The binder covered a surface of the Thoeris protein ThsB TIR-like domain-containing protein from Pseudomonadota that comprised a short strand, the loops around it and neighbouring helices. The binder was a 113-residue nanobody, numbered here sequentially along its chain rather than by an antibody scheme. All structures and binding effects described below were predicted, and none was measured experimentally.

Target sequence: MSLHQVHVFISHSWTYSGHYKTISSWIFDNNWRFGQAVVDFRNYSVPETNPILDAPNDKMLKEAIHRQIARSHVIVIPTGMYTHYSKWIGKEIDGSVQFGKPILAVNLRGAQRTASVVGRAASDFVAWNSSSVVTGIWNLYNQ

Starting nanobody sequence: DVQLQASGGGSVQAGGSLRLSCVASQNISDFDVMGWYRQVPGSQRERVALIIISGSTNAGSVEGRFTISRDNAKNSIYLQMNNLKPEDSAVYYCRAIGDSDYWGQGTQVTVSS

Co-folded model of the target and the binder:
């Protein structure tokens, strides 16, 4: 058996806090094992209680997002019905590219569109379910 | 249950072209994302190209040599592969993402030098 600590950043740029809580519970509230590997996923997302919510503090938002991305191994972005780039998701994508971090796009069921920037930046896409998301993270970590 | 049937593989000399087809058992507008992956024995599957079905945006192409497209009327997506190289030899799999991940059985592409 081998032990792996995997640092996961989950996007806060989507409108629904329930989506963050669901993905977070799938990844962090369970014990995951892949063959001989025992995996300890650690949450490196920007905490909901800490982020600056207002655009006028763009520098502080960027620094907080980039700090966590730099410490992460895999970046998880739930895609959805949104066709427009938010201030959050743009900084998350820019940080991921800058620090060479793979992006896993998690497809939100019922989506009408996925922003083209997320689609082009993503290293892989997975369906909205626990096994697909966690396996997708593990696969990208090992690439 | 969703079925994806990939076809169009075969043998071709380097520099040649092939067009892969993937026919879904249902309207592809019911999916959010479709795409092509390839696998060489002993390696993990590698993303080749993705298309976002709910929009008009294509994602990913191999250095501009491969183009993904769709035909909603035929419940199909395609991969046009130009200027093929021996390193493009692999089994090519169609994938659809909706309520779950769905995979086709694949089609073999072999490029000889």
């Amino acid at each position: 058996m081998s032990l792996h600590q995997v640092h996961v950043f989950i996007s806060h740029s989507w409108t629904y806090s329930g989506h963050y809580k669901t993905i977070s519970s799938w990844i962090f509230d369970n014990n995951w094992r892949f063959g001989q590997a025992v995996v300890d996923f650690r949450n490196y997302s920007v905490p909901e209680t800490n982020p600056i919510l207002d655009a006028p503090n763009d520098k502080m938002l960027k620094e907080a997002i980039h700090r966590q991305i730099a410490r992460s191994h895999v970046i998880v972005i739930p895609t959805g019905m949104y066709t427009h780039y938010s201030k959050w998701i743009g900084k998350e994508i820019d940080g991921s590219v800058q620090f060479g971090k793979p992006i896993l796009a998690v497809n939100l069921r019922g989506a009408q569109r996925t922003a083209s920037v997320v689609g082009r930046a993503a290293s892989d896409f997975v369906a909205w379910n626990s096994s697909s998301v966690v396996t997708g993270i593990w696969n990208l970590y090992n690439q | 249950d969703v079925q994806l049937q990939a076809s169009g593989g075969g043998s071709v000399q380097a520099g040649g072209s092939l067009r892969l087809s993937c026919v879904a058992s249902q309207n592809i507008s019911d999916f959010d994302v479709m795409g092509w992956y390839r696998q060489v024995p002993g390696s993990q599957r590698e993303r080749v190209a993705l298309i976002i079905i709910s929009g008009s945006t294509n994602a990913g192409s191999v250095e501009g040599r491969f183009t993904i497209s769709r035909d909603n009327a035929k419940n199909s997506i395609y991969l046009q592969m130009n200027n093929l190289k021996p390193e493009d030899s692999a089994v090519y799999y169609c994938r659809a993402i909706g309520d779950s991940d769905y995979w086709g059985q694949g089609t073999q592409v072999t490029v000889s030098s």

In the starting model, the binder's CDR1 loop met target Asn107 and Arg109, while CDR2 lay against target Gln112, Ser116 and Phe125. CDR3 and part of the framework covered the target strand from Asp124 to Val126. Each mutant was made from, and compared with, the best design up to that point, termed the parent.

The mutant G98K/S100D altered two peripheral CDR3 residues. Gly98 had grazed target Asn107, Arg109 and Ala127, and Ser100 had grazed target Ala127. Introduced into the binder, the pair gave an improved predicted affinity, and this mutant became the parent. Both new side chains remained marginal, Lys98 near target Asn107 and Arg109 and Asp100 near target Ala127, Asn129 and Ser132. Binder Ile52 came to rest on target Phe125, which may have helped, but the contacts at the substituted positions did not explain the gain.

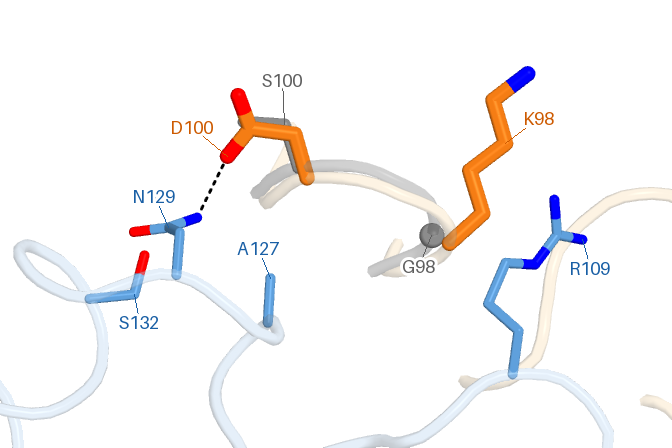
G98K/S100D near target Arg109, Ala127, Asn129 and Ser132, with old side chains in gray, new ones in orange and target residues in blue. Here and below, any dashes link polar atoms that lie close in one sampled model; the text follows the consensus of the predictions, so the two can differ.

D30Q/K98Y changed Asp30 in CDR1, whose backbone hydrogen-bonded to target Arg109, and Lys98, which lay at the fringe of target Asn107 and Arg109. The substitutions produced a decline in predicted binding and were discarded. Tyr98 packed against target Arg109, but Gln30 only brushed it, and binder Ile52 left target Phe125. Removing a negative charge beside the arginine was a plausible cause, although neither substitution was tested alone.

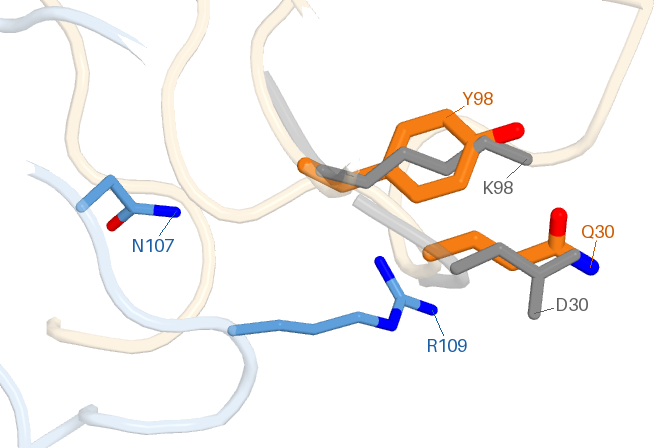
K98Y and D30Q beside target Asn107 and Arg109.

I52H/D101V replaced Ile52 in CDR2, which rested on target Phe125, and Asp101 in CDR3, which hydrogen-bonded to target Ser132. After these substitutions, the binder showed a large loss in predicted affinity relative to the parent, and it could not be placed reliably on the target. Histidine is more polar than isoleucine and a valine side chain cannot hydrogen-bond, so either change could have been responsible.

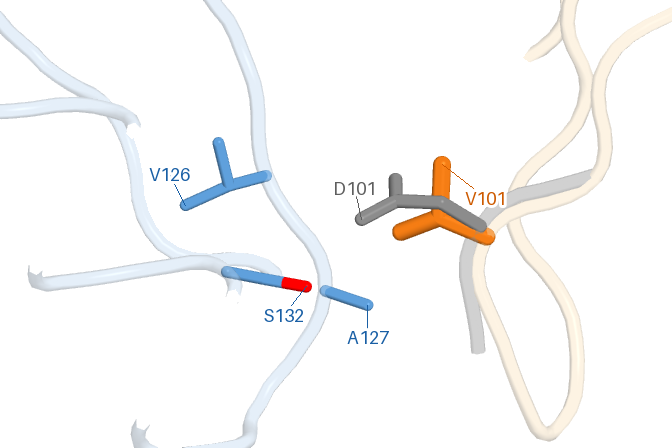
D101V overlaid on the parent's pose, near target Val126, Ala127 and Ser132.

T57I/R95L combined changes in CDR2 and CDR3. Thr57 had only skimmed target Arg120, whereas Arg95 had formed a salt bridge with target Asp124 and a hydrogen bond to the backbone of target Phe125. The mutant's predicted affinity was severely compromised, and no dependable complex emerged. Leucine can make neither of the arginine's interactions, which made R95L the likelier, though unproven, cause.

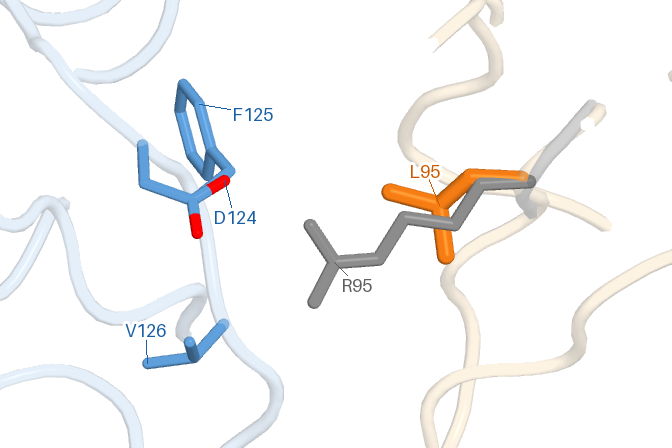
R95L overlaid on the parent's pose, facing target Asp124, Phe125 and Val126.

D101E lengthened by one methylene the CDR3 side chain that hydrogen-bonded to target Ser132. The result was an improvement in predicted binding, and the substitution was carried forward. Glu101 packed against target Ala127 and hydrogen-bonded to its backbone. Since the charge was unchanged, the benefit probably came from reach, the longer side chain finding a main-chain partner less mobile than a serine hydroxyl.

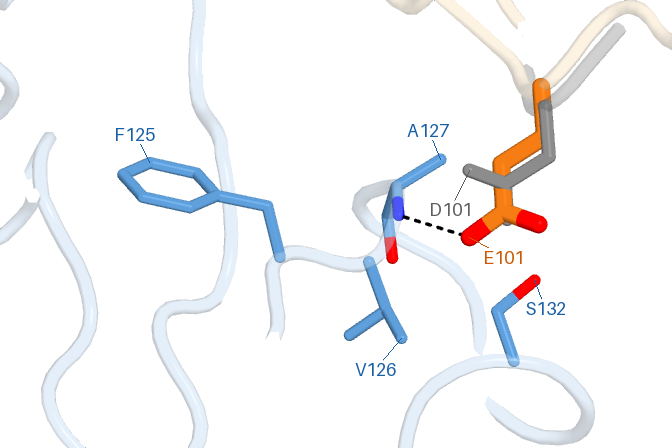
D101E with target Phe125, Val126, Ala127 and Ser132.

I52L/I53N altered adjacent CDR2 residues, of which Ile52 lay against target Phe125 and Ile53 had no persistent contact. After the change, the binder showed a gain in predicted affinity, and it became the new parent. Leu52 kept its contact with target Phe125 and also reached target Ala115, Ser116 and Gly119, while Asn53 lay against target Gln112. Nearby, binder Asn58 gained hydrogen bonds to the backbone of target Gly119 and Ala122. Leucine branches farther from the main chain than isoleucine and may have seated the loop better between helix and strand, but the two contributions were not separated.

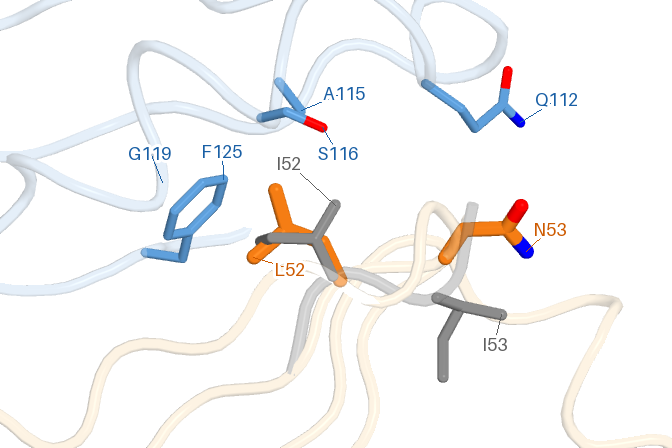
I52L/I53N against target Gln112, Ala115, Ser116, Gly119 and Phe125.

D32K/E101S replaced two acidic residues. Asp32 in CDR1 had packed against target Asn107, hydrogen-bonded to it and to target Gln112, and formed a salt bridge with target Arg109. Glu101 had engaged target Ala127. Together the substitutions gave a sharply reduced predicted affinity, with no credible bound arrangement. Lysine would probably be repelled by the target arginine, and serine may have been too short to stand in for glutamate.

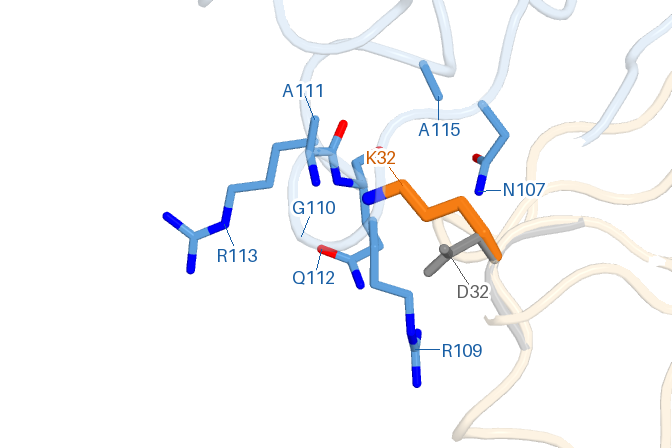
D32K overlaid on the parent's pose, near target Asn107, Arg109 and Gln112.

N58D/E101D changed Asn58 in CDR2, which hydrogen-bonded to the backbone of target Gly119, Arg120 and Ala122, and shortened Glu101, the partner of target Ala127. A steep decline in predicted binding followed. Asp58 merely grazed target Arg120, and Asp101 returned to target Ser132. A new hydrogen bond from binder Arg47 to the backbone of target Ala122 did not compensate. Aspartate lacks the amide group with which asparagine donates hydrogen bonds to backbone carbonyls, and this deficit probably added to the cost of undoing D101E.

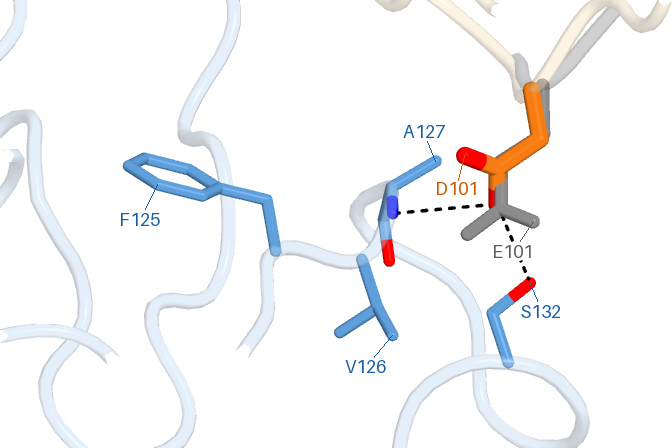
E101D with target Phe125, Val126, Ala127 and Ser132.

V33W enlarged a CDR1 residue that sat against target Phe125. The binder then showed a large loss in predicted affinity relative to the parent. Trp33 touched both Phe125 and Asn107 of the target, and binder Asp99 moved against target Arg109, but that arginine lost its hydrogen bond to binder Asp30 and its salt bridge with binder Asp32. The bulky indole appeared to have gained packing at the expense of neighbouring polar interactions.

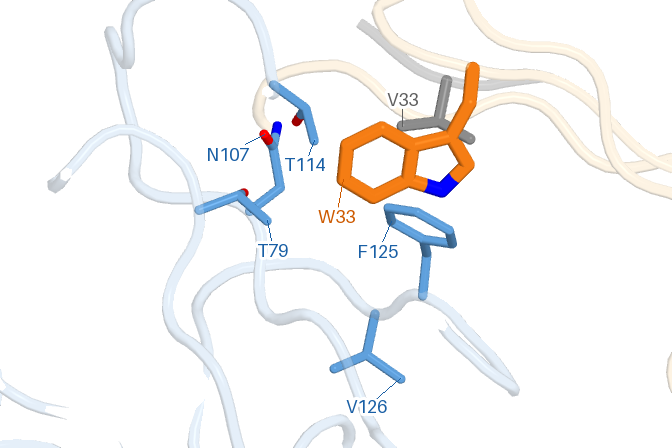
V33W among target Thr79, Asn107, Thr114, Phe125 and Val126.

L52F placed an aromatic ring where Leu52 had nestled among target Ala115, Ser116, Gly119 and Phe125. Introduced alone, it gave a predicted affinity far below that of the parent. Phe52 retained only target Gly119 and Phe125, suggesting that a flat, rigid ring could not follow the helix surface as leucine had.

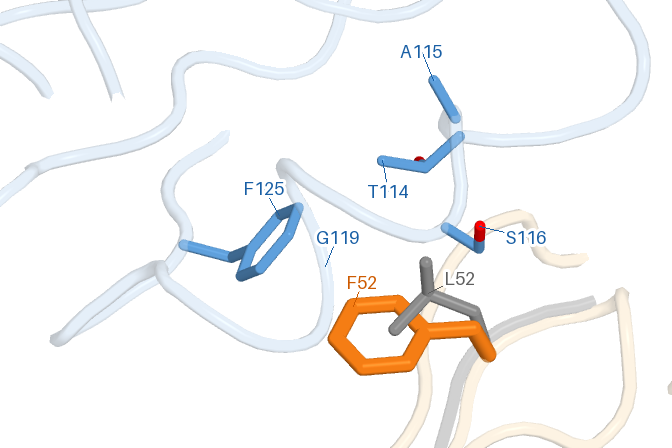
L52F beside target Ala115, Ser116, Gly119 and Phe125.

D32T/R95Q neutralized both Asp32, which paired with target Arg109 and bonded to target Asn107 and Gln112, and Arg95, which held target Asp124 and the Phe125 backbone. Predicted binding fell steeply, and the complex could not be modelled with confidence. Both replacements were polar, so hydrogen-bonding capacity alone seemed insufficient when the two salt bridges were removed together.

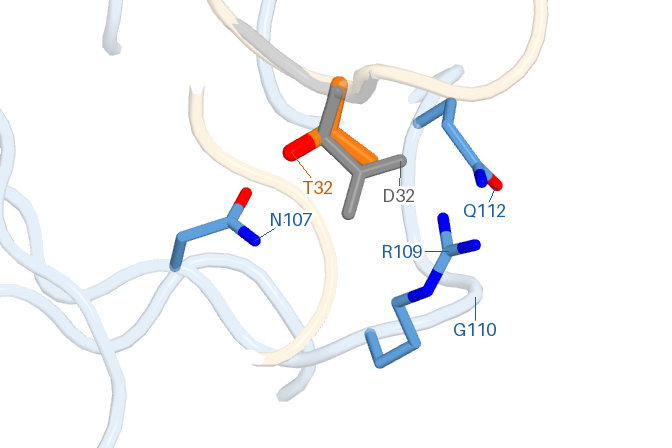
D32T overlaid on the parent's pose, near target Asn107, Arg109, Gly110 and Gln112.

D32Q/D100E exchanged Asp32, the salt-bridge partner of target Arg109, for an amide and lengthened Asp100, which skirted target Ala127 and Asn129. After these changes, the binder showed a loss in predicted affinity. Gln32 packed against target Asn107, Ala111 and Gln112 and bonded to the Ala111 backbone, while Glu100 stayed peripheral. Binder Asn53 and Asp99 gained contacts, but target Arg109 lost those with binder Asp30, Asp32 and Lys98. The new interactions apparently did not make up for the missing charge pair.

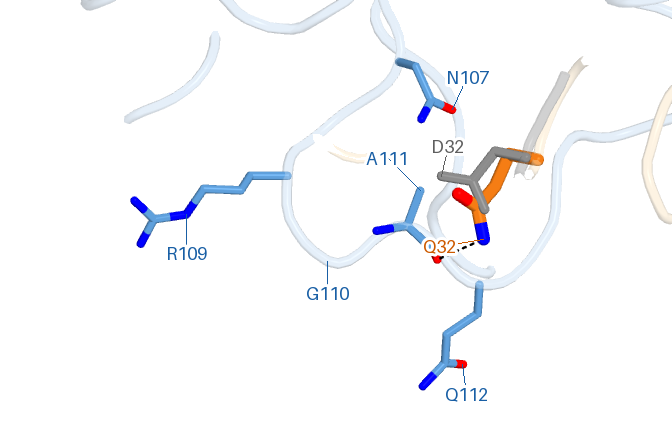
D32Q with target Asn107, Arg109, Ala111 and Gln112.

N53L/R95E made Asn53, which lay against target Gln112, hydrophobic and reversed the charge of Arg95, the partner of target Asp124. The mutant's predicted affinity was greatly diminished, and its position on the target was unresolved. Repulsion between binder Glu95 and target Asp124 was the simplest explanation, although N53L may have contributed.

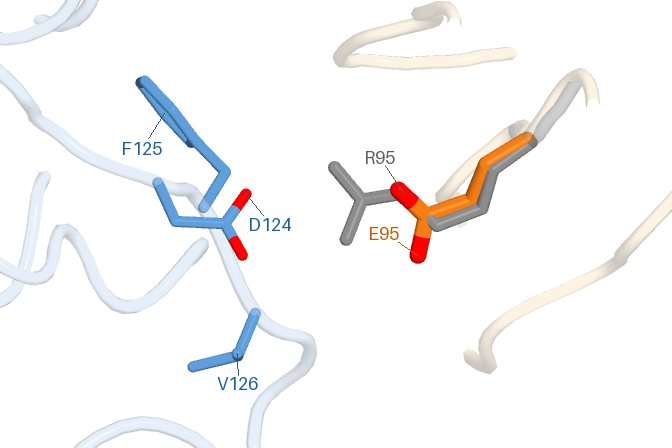
R95E overlaid on the parent's pose, facing target Asp124, Phe125 and Val126.

D99N removed the charge from a CDR3 residue that had only fleeting contact with target Arg109 and Ala127. This substitution brought a large decline in predicted binding. Asn99 packed against target Arg109 and binder Leu52 gained contact with target Thr114, but the arginine lost its interactions with binder Asp30, Asp32 and Lys98. Despite its sparse contacts, Asp99 may have helped to position the arginine electrostatically.

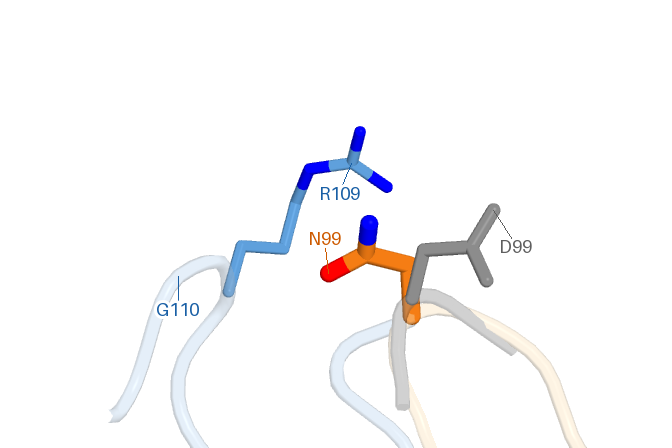
D99N beside target Arg109 and Gly110.

D32T was also made alone, at the position that bonded to target Asn107, Arg109 and Gln112. The binder showed a loss in predicted affinity, though a smaller one than with D32T/R95Q. Thr32 kept its packing and hydrogen bond with target Asn107 but lost the other partners. Much as with D32Q/D100E, binder Asn53 and Asp99 gained contacts while Asp30 and Lys98 released target Arg109, and binder Asn58 also lost its bond to target Gly119. These results supported a role for negative charge at position 32 and implicated R95Q in the double mutant's greater loss.

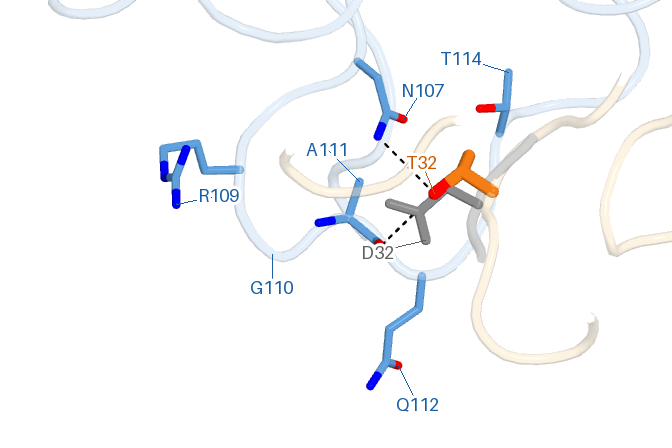
D32T near target Asn107, Arg109, Gly110 and Gln112.

N58V put a branched hydrocarbon in place of the CDR2 amide that bonded to the backbone of target Gly119, Arg120 and Ala122. It gave a severely compromised predicted affinity. Val58 made no lasting contact, and new packing of binder Ser54 against target Ser116 did not offset this. Neither valine nor aspartate has a side-chain hydrogen-bond donor, which pointed to donation as the likely function of Asn58.

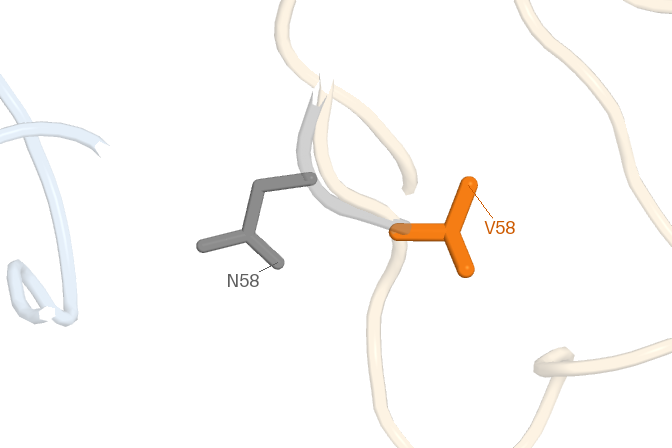
N58V, with the parent overlaid on the mutant's pose and no target residue close enough to be drawn.

L50Y/D100E enlarged Leu50 in CDR2, which rested on target Phe125, and Asp100, at the margin of target Ala127 and Asn129. The pair produced essentially no shift in predicted binding, and the parent was retained. Tyr50 packed against target Gly119, Asp124 and Phe125 and hydrogen-bonded to the backbone of target Gly119 and Ala122, while Glu100 only grazed target Ala127. The added contacts did not account for the unchanged result, unless the cost of burying a hydroxyl, or of D100E, cancelled them.

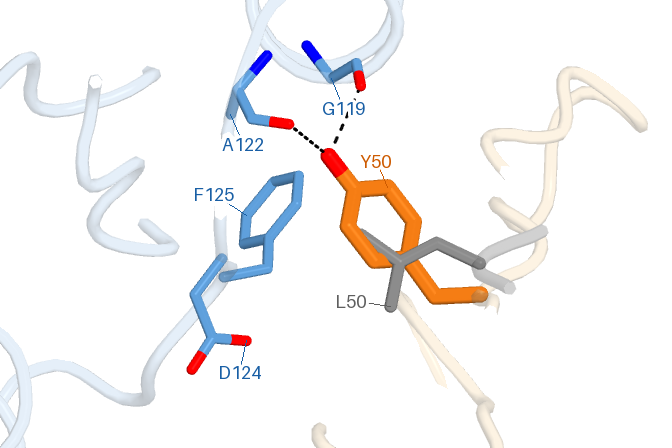
L50Y with target Gly119, Ala122, Asp124 and Phe125.

N53V/S54A replaced two polar CDR2 residues, Asn53 lying against target Gln112 and Ser54 hydrogen-bonded to target Ser116. After these substitutions, the binder showed a large loss in predicted affinity. Val53 had no stable contact, Ala54 only skimmed target Gln112, and binder Asn58 lost its bond to target Ala122. Nonpolar side chains probably suited this polar helix face poorly, although the substitutions were not examined separately.

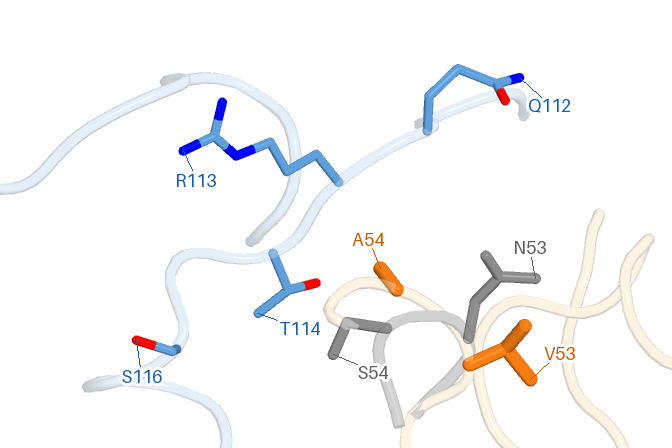
S54A and N53V near target Gln112, Arg113, Thr114 and Ser116.

The best design overall carried I52L/I53N/G98K/S100D/D101E. Its predicted binding was far better than that of the starting nanobody, and its interface was modelled with moderate confidence.

Final nanobody sequence: DVQLQASGGGSVQAGGSLRLSCVASQNISDFDVMGWYRQVPGSQRERVALILNSGSTNAGSVEGRFTISRDNAKNSIYLQMNNLKPEDSAVYYCRAIKDDEYWGQGTQVTVSS

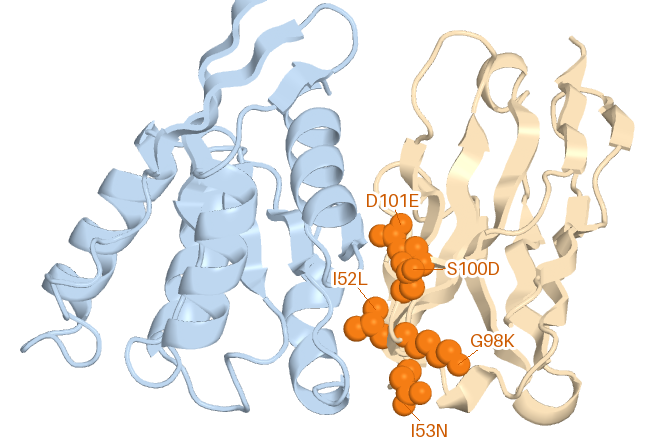
The final complex, with the target in pale blue, the binder in pale orange and side chains that differ from the start as orange spheres.

Taken together, the predictions favored a binder with complementary charges on either side of a closely fitted hydrophobic centre. Target Arg109 was best met by acidic residues at binder positions 32 and 99, and probably 30. Target Asp124 was best met by binder Arg95, although that position was only ever changed alongside another. Between these charges, binder Val33, Leu50, Leu52 and the untested Ile97 covered target Phe125. Medium-sized aliphatic side chains suited this patch, and tyrosine appeared to be tolerated at position 50.

Around the centre, the models favored polar groups of the right length and chemistry: an amide at binder position 58 for the target backbone from Gly119 to Ala122, glutamate at 101 for target Ala127, and probably small polar residues at 53 and 54 for target Gln112 and Ser116. They disfavored neutralizing or reversing the key charges, removing the donor at position 58, and placing large rings at 33 or 52. Extra contacts did not improve predicted binding when they came at the cost of the network around target Arg109.